# Designing a nanobody against a DUF3892 domain-containing protein

The target was a DUF3892 domain-containing protein, possibly just one domain of it, and the binder was a nanobody (VHH).

Target sequence: MNSAEREEVVAVRKNDEGDIIAFKFATGREVDYKEAQLMAKAEQINNVSVIKGKDGDDHLRSNPDGTKANNLDQLPLF

Starting design: QVQLVESGGGLVQAEGSLRLSCLVSGDIPKFLLLGWYRQAPGKQREFVARILPEGNIGYADSVRGRFTISKDNSKKTLYLQMGSLQPEDTAVYYCRLIDDNDYWGQGTQVTVSS

Modelled complex:
């Protein structure tokens, strides 16, 4: 019901291996990957979920919506 | 194991103030999200405020400017300072802690009379 603090991801930062290490929100707020995991568990990021990988570790994924523009890997870099 | 116990609720007149406390006990993780949520009668539980590990704070739009979340690590206590209270703030207020696990307190009642 109260979704006022649900953030929209508008950009990502990647390391040299191409892994996402940080997120930038439409509010201008920036968080690292581990903080984003906490926020996603708390349902505070629109269209981003935590899923359990085969290794047992938590991973962030965009919710399926059928467009590459909403894929986390396709977002602008910052 | 983590336990969360809220306190500080009560009856207050409109435009009044209250400070809620949430005592965190047990094996407290170093990297965690702390937050306040509330549930009014007949409604779904809703987000109020949060603190991220590096200090980023977020508020629901309905409370921004009136409520202040803070923590005291030495006392293992999360606070919610509530000001300019209105009848629509009446709810059970819950403390939440998220790390690898998701923990909730039992809640404290806040009632704002007009």
């Amino acid at each position: 019901m109260n979704s006022a603090e649900r953030e929209e991801v508008v950009a990502v930062r990647k390391n040299d291996e191409g892994d996402i290490i940080a997120f930038k929100f439409a509010t201008g707020r920036e968080v690292d990957y581990k903080e984003a995991q906490l926020m996603a568990k708390a349902e505070q990021i629109n269209n981003v979920s935590v899923i359990k990988g085969k290794d047992g570790d938590d991973h962030l994924r965009s919710n399926p919506d059928g467009t590459k523009a909403n894929n986390l890997d396709q977002l602008p870099l910052f | 194991q983590v336990q969360l116990v809220e306190s500080g609720g009560g009856l207050v007149q409109a435009e009044g103030s209250l400070r809620l406390s949430c005592l965190v006990s047990g094996d407290i993780p170093k990297f965690l999200l702390l937050g306040w949520y509330r549930q009014a009668p007949g409604k779904q539980r809703e987000f109020v405020a949060r603190i991220l590990p590096e200090g980023n704070i977020g508020y629901a739009d309905s409370v921004r400017g009136r409520f202040t979340i803070s923590k005291d690590n030495s006392k293992k206590t999360l606070y919610l300072q509530m000001g300019s209270l209105q009848p629509e703030d009446t709810a059970v207020y819950y403390c939440r802690l998220i790390d690898d696990n998701d923990y909730w307190g039992q809640g404290t009642q806040v009632t704002v009379s007009s």

Every structure and binding outcome described here was predicted by computer, not measured. Numbering runs sequentially along each chain rather than following an antibody scheme.

The starting design lay against a helical stretch of the target. In the binder's CDR1, F31 rested on target K34, E35 and L38, and L33 on target L38. In CDR3, I98 covered target K41 and A42, while D99 made a backbone hydrogen bond to that lysine.

CDR2 placed L52 against target M39 and N56 against target R29, a strand residue. Binder R50 formed a salt bridge with target E7 and a hydrogen bond with target Q44, but sat near the like charge of target R29. Framework residues met the target's N-terminal end.

Each variant was compared with its parent, the best design up to that point.

## 1. G55T

The CDR2 mutation G55T improved predicted binding and was carried forward. Glycine had made no steady target contact, and threonine only grazed target R29. Elsewhere, binder L33 gained contact with target A42, while binder F31 lost target E35 and L38. The contacts offered no clear explanation, though replacing a flexible glycine may have steadied the loop.

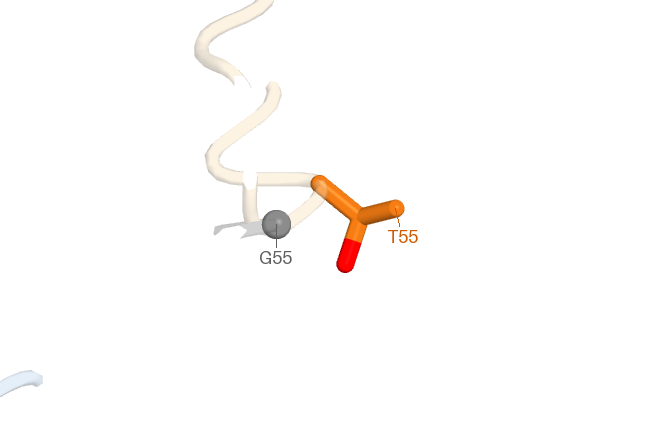
G55T, with no target residue near enough to draw; close-ups show the old side chain in gray, the new in orange and target residues in blue. Each close-up shows one of several predicted models, with close polar atoms joined by dashes; the text follows the consensus of the predictions, so the two can differ.

## 2. L32V and R50Y

Together, L32V in CDR1 and R50Y in CDR2 improved predicted binding, and both were kept. Position 32 stayed at the fringe of target L38. Tyrosine gave up the salt bridge to target E7 but still lay against target Q44, and it hydrogen-bonded to target R29. Replacing charge repulsion with a hydrogen bond plausibly helped, although neither mutation was tested alone.

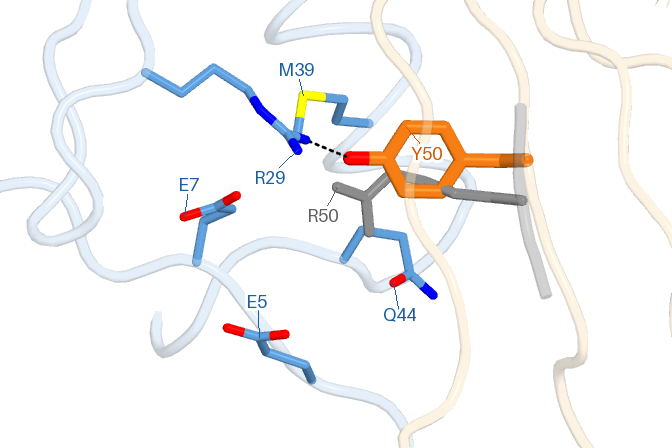
R50Y among target E5, E7, R29, M39 and Q44.

## 3. F31Y and V32T

Predicted binding was essentially unchanged by F31Y with V32T, so the parent stayed. Tyrosine retained target K34 but lost target E35 and L38, while threonine, like valine, only brushed that leucine. Binder E54 gained a backbone hydrogen bond to target E35, perhaps offsetting the lost packing.

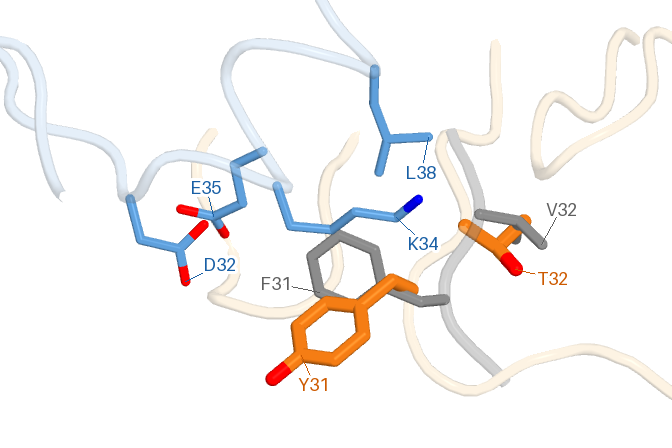
F31Y and V32T beside target K34, E35 and L38.

## 4. Y50N and N56D

Combining Y50N and N56D in CDR2 greatly reduced predicted binding. The short asparagine scarcely reached target R29 and Q44, both of which tyrosine had engaged. Aspartate gained a salt bridge with target R29, but binder I57 lost its backbone hydrogen bond there. The new charge pair apparently could not make up for the losses, though the blame could not be divided between the mutations.

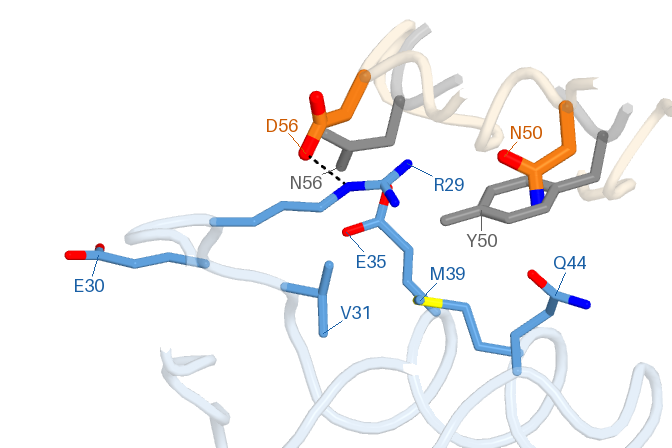
Y50N and N56D with target R29, E35, M39 and Q44.

## 5. Y50F

Y50F left predicted binding about the same, and tyrosine was retained. Without the hydroxyl, the hydrogen bond to target R29 disappeared, although binder N56 formed one instead. The ring lay against target M39 and Q44, suggesting that aromatic bulk mattered more here than the hydroxyl.

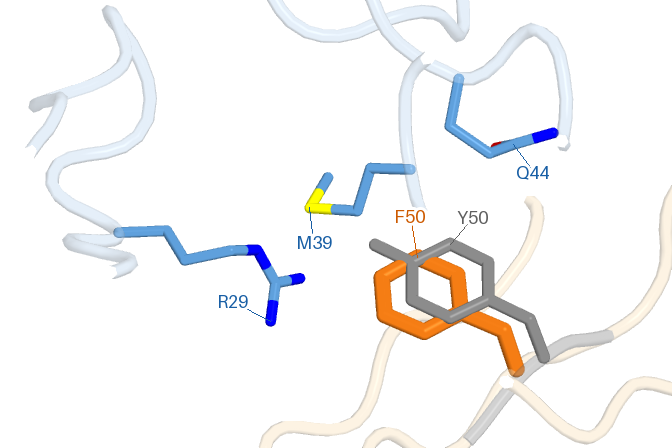
Y50F beside target R29, M39 and Q44.

## 6. F31L

With F31L in CDR1, predicted binding improved, giving a new parent. Leucine touched target K34, E35 and L38, just as phenylalanine had. Binder D100 gained a salt bridge with target K34, binder N56 a hydrogen bond to target R29, and binder F47 contact with target M1. The smaller hydrophobic side chain may have let the whole nanobody settle more favorably.

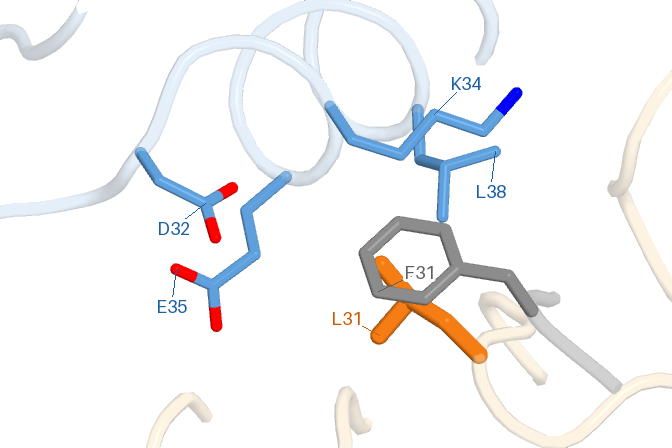
F31L against target K34, E35 and L38.

## 7. L33F

L33F, also in CDR1, improved predicted binding and joined the parent. Leucine had contacted target L38, M39 and A42, whereas phenylalanine kept only the alanine. A flat, rigid ring might fit well over so small a residue, but the contacts alone did not explain the gain.

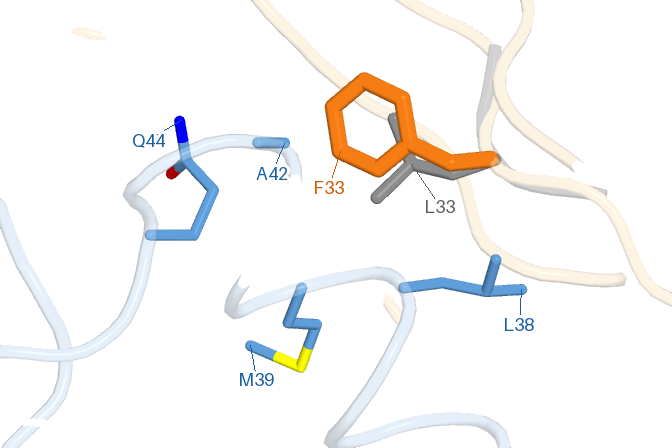
L33F with target L38, M39, A42 and Q44.

## 8. L31K and I98V

Predicted binding was reduced when L31K was paired with I98V in CDR3. Lysine lost target E35 and L38 and touched only target K34, another positive residue. Valine kept isoleucine's partners, target K41 and A42, with one carbon fewer. Either mutation could have weakened hydrophobic packing on the helix.

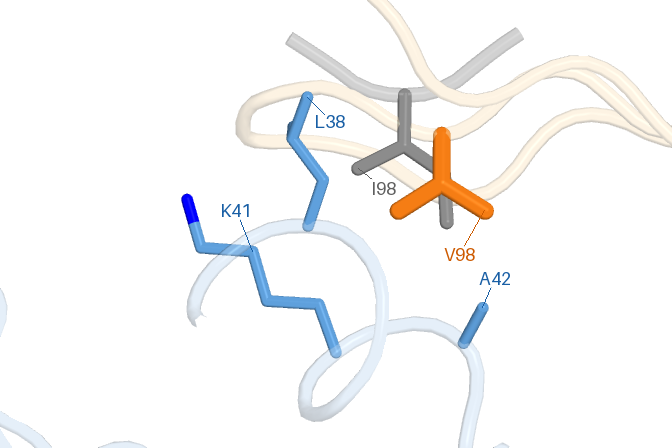
I98V near target L38, K41 and A42.

## 9. R96W

R96W in CDR3 sharply reduced predicted binding. Arginine had only skirted target K41 and A42, while tryptophan settled against the alanine. The added contact did not account for the loss, which may have reflected an indirect role for arginine.

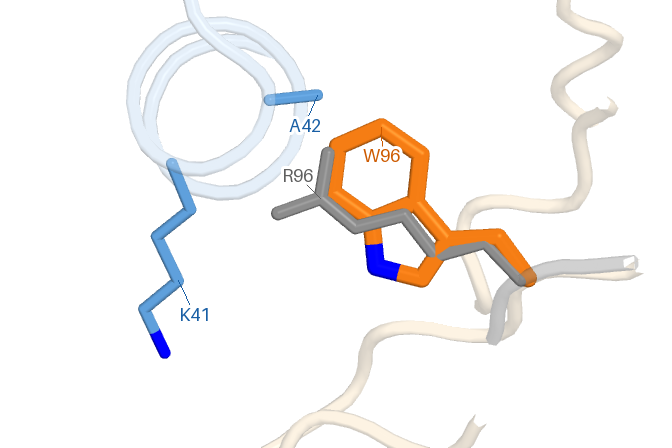
R96W beside target K41 and A42.

## 10. R96T

R96T also reduced predicted binding greatly. Threonine lacked even arginine's marginal reach to target K41 and A42. Since both a large and a small replacement fared badly, arginine may have supported the shape of CDR3 or supplied a useful positive charge.

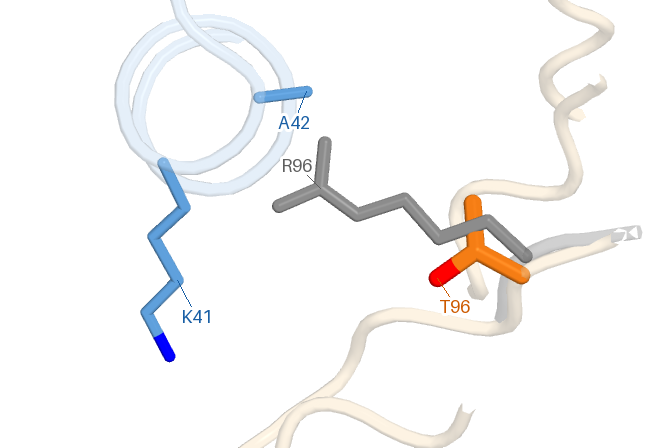
R96T with target K41 and A42.

## 11. V32R

The CDR1 variant V32R showed reduced predicted binding. Both side chains barely reached target L38, so direct contact explained little. Binder N56 lost its hydrogen bond to target R29 as binder Y50 gained one, hinting that the long, charged arginine shifted the fit.

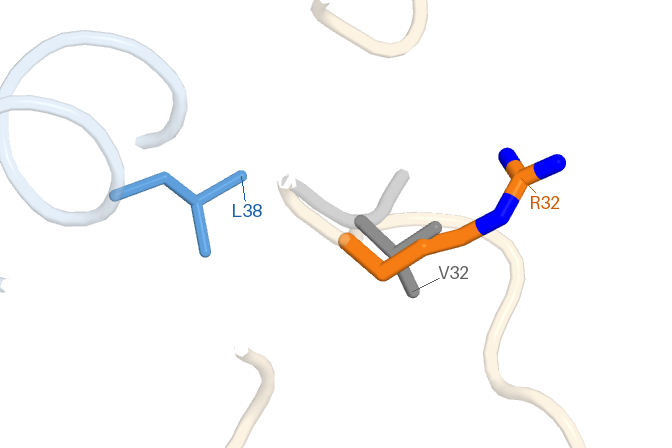
V32R near target L38.

## 12. D99L

D99L in CDR3 made no appreciable difference to predicted binding and was not adopted. The backbone hydrogen bond to target K41 survived. A main-chain interaction need not depend on the side chain, which probably explained the tolerance.

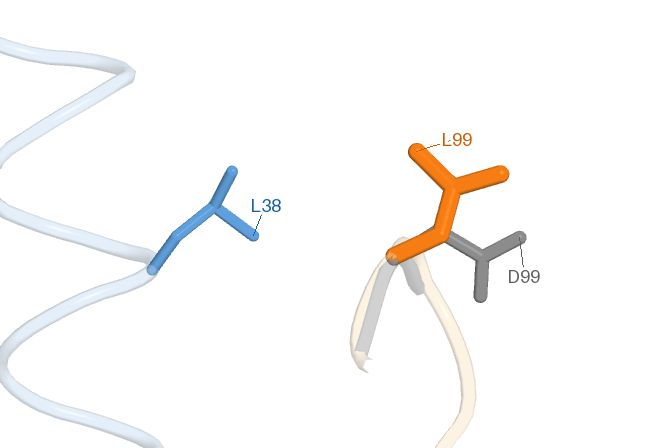
D99L near target L38.

## 13. T55V

After T55V, predicted binding was about the same, and threonine stayed. Both residues made only glancing contact with target R29. They share a branched shape, which seemed more relevant to this CDR2 position than threonine's hydroxyl.

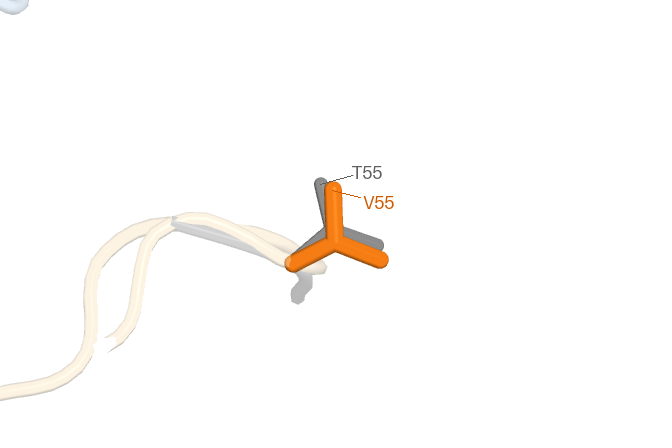
T55V, with no target residue close enough to show.

## 14. F33M

F33M reduced predicted binding. Methionine reached target L38 and M39 as well as A42, as leucine once had, but binder L31 and L52 both lost contact with target L38. Phenylalanine had thus outperformed two aliphatic residues with wider contacts, suggesting that ring shape counted for more than reach.

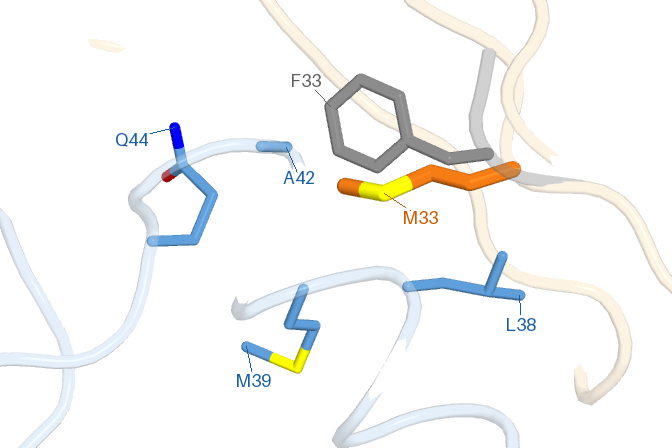
F33M among target L38, M39, A42 and Q44.

## 15. I98T

Predicted binding was greatly reduced by I98T. Threonine still met target K41 and A42, but binder L31 and L52 lost target L38, and binder Y50 lost target Q44. A smaller, polar side chain probably suited the alanine and the lysine's hydrocarbon stem poorly, and new hydrogen bonds elsewhere did not compensate.

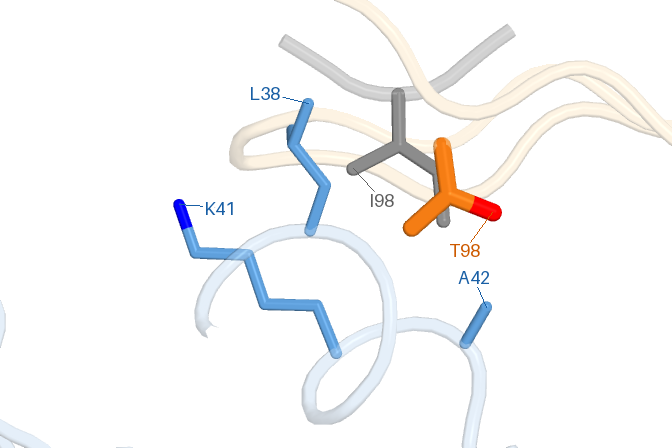
I98T beside target L38, K41 and A42.

## 16. L52P

L52P in CDR2 severely reduced predicted binding. Leucine had rested on target L38 and M39, whereas the proline variant could not be placed reliably on the target. Proline may have both removed that hydrophobic contact and distorted the backbone.

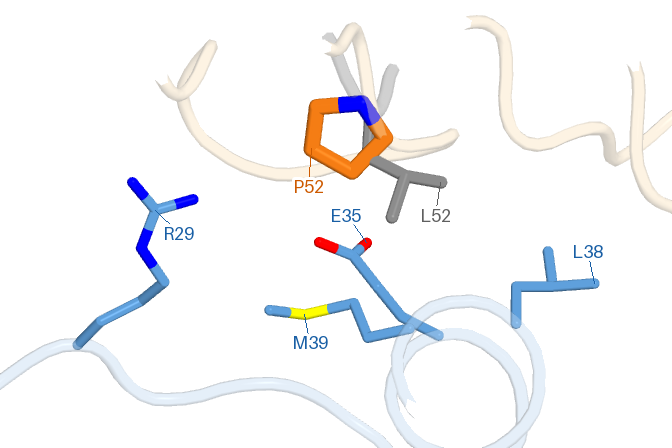
L52P with target R29, E35, L38 and M39.

## 17. I98Y

I98Y brought a large reduction in predicted binding. Tyrosine kept target K41 but lost target A42, and binder L31, Y50 and L52 shed the same packing as with threonine. The site appeared to need isoleucine's size and nonpolar character together.

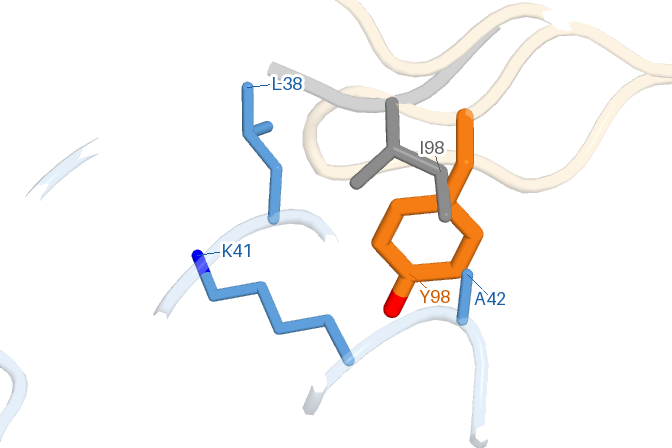
I98Y beside target L38, K41 and A42.

## 18. N56D

On its own, N56D reduced predicted binding. Aspartate stayed against target R29 but lost asparagine's hydrogen bond and lay near target E35, where repulsion was a likely cost. The drop was smaller than in variant 4, suggesting that Y50N had added harm there, although the parents differed.

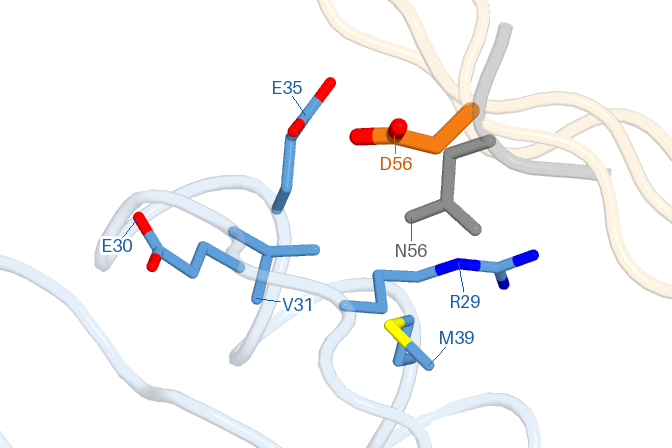
N56D among target R29, E30, V31, E35 and M39.

## The final design and what the target wants

The best design carried F31L, L32V, L33F, R50Y and G55T. Its predicted binding was greatly improved over the start, and its interface was modelled with moderate confidence.

Final sequence: QVQLVESGGGLVQAEGSLRLSCLVSGDIPKLVFLGWYRQAPGKQREFVAYILPETNIGYADSVRGRFTISKDNSKKTLYLQMGSLQPEDTAVYYCRLIDDNDYWGQGTQVTVSS

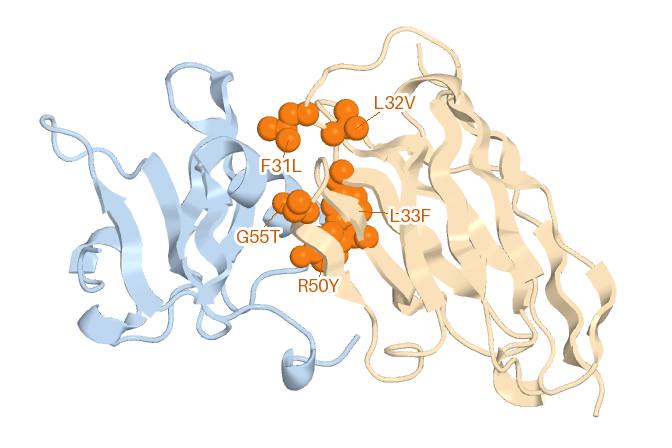
The final complex, with the target pale blue, the binder pale orange and side chains that differ from the start as orange spheres.

The predictions favored a hydrophobic binder surface along the target helix from K34 to A42: leucine at 31, phenylalanine at 33, leucine at 52 and isoleucine at 98. Beside it, they favored an aromatic ring at binder position 50 against target Q44, and neutral asparagine at 56 against target R29. They also preferred arginine at 96 and a small branched residue at 55, despite little direct contact. Position 99 bonded through its backbone and tolerated leucine.

The choices to avoid, by these predictions, were proline at 52, threonine or tyrosine at 98, and tryptophan or threonine at 96. Methionine at 33, arginine at 32 and a negative charge at 56 carried smaller but clear predicted costs.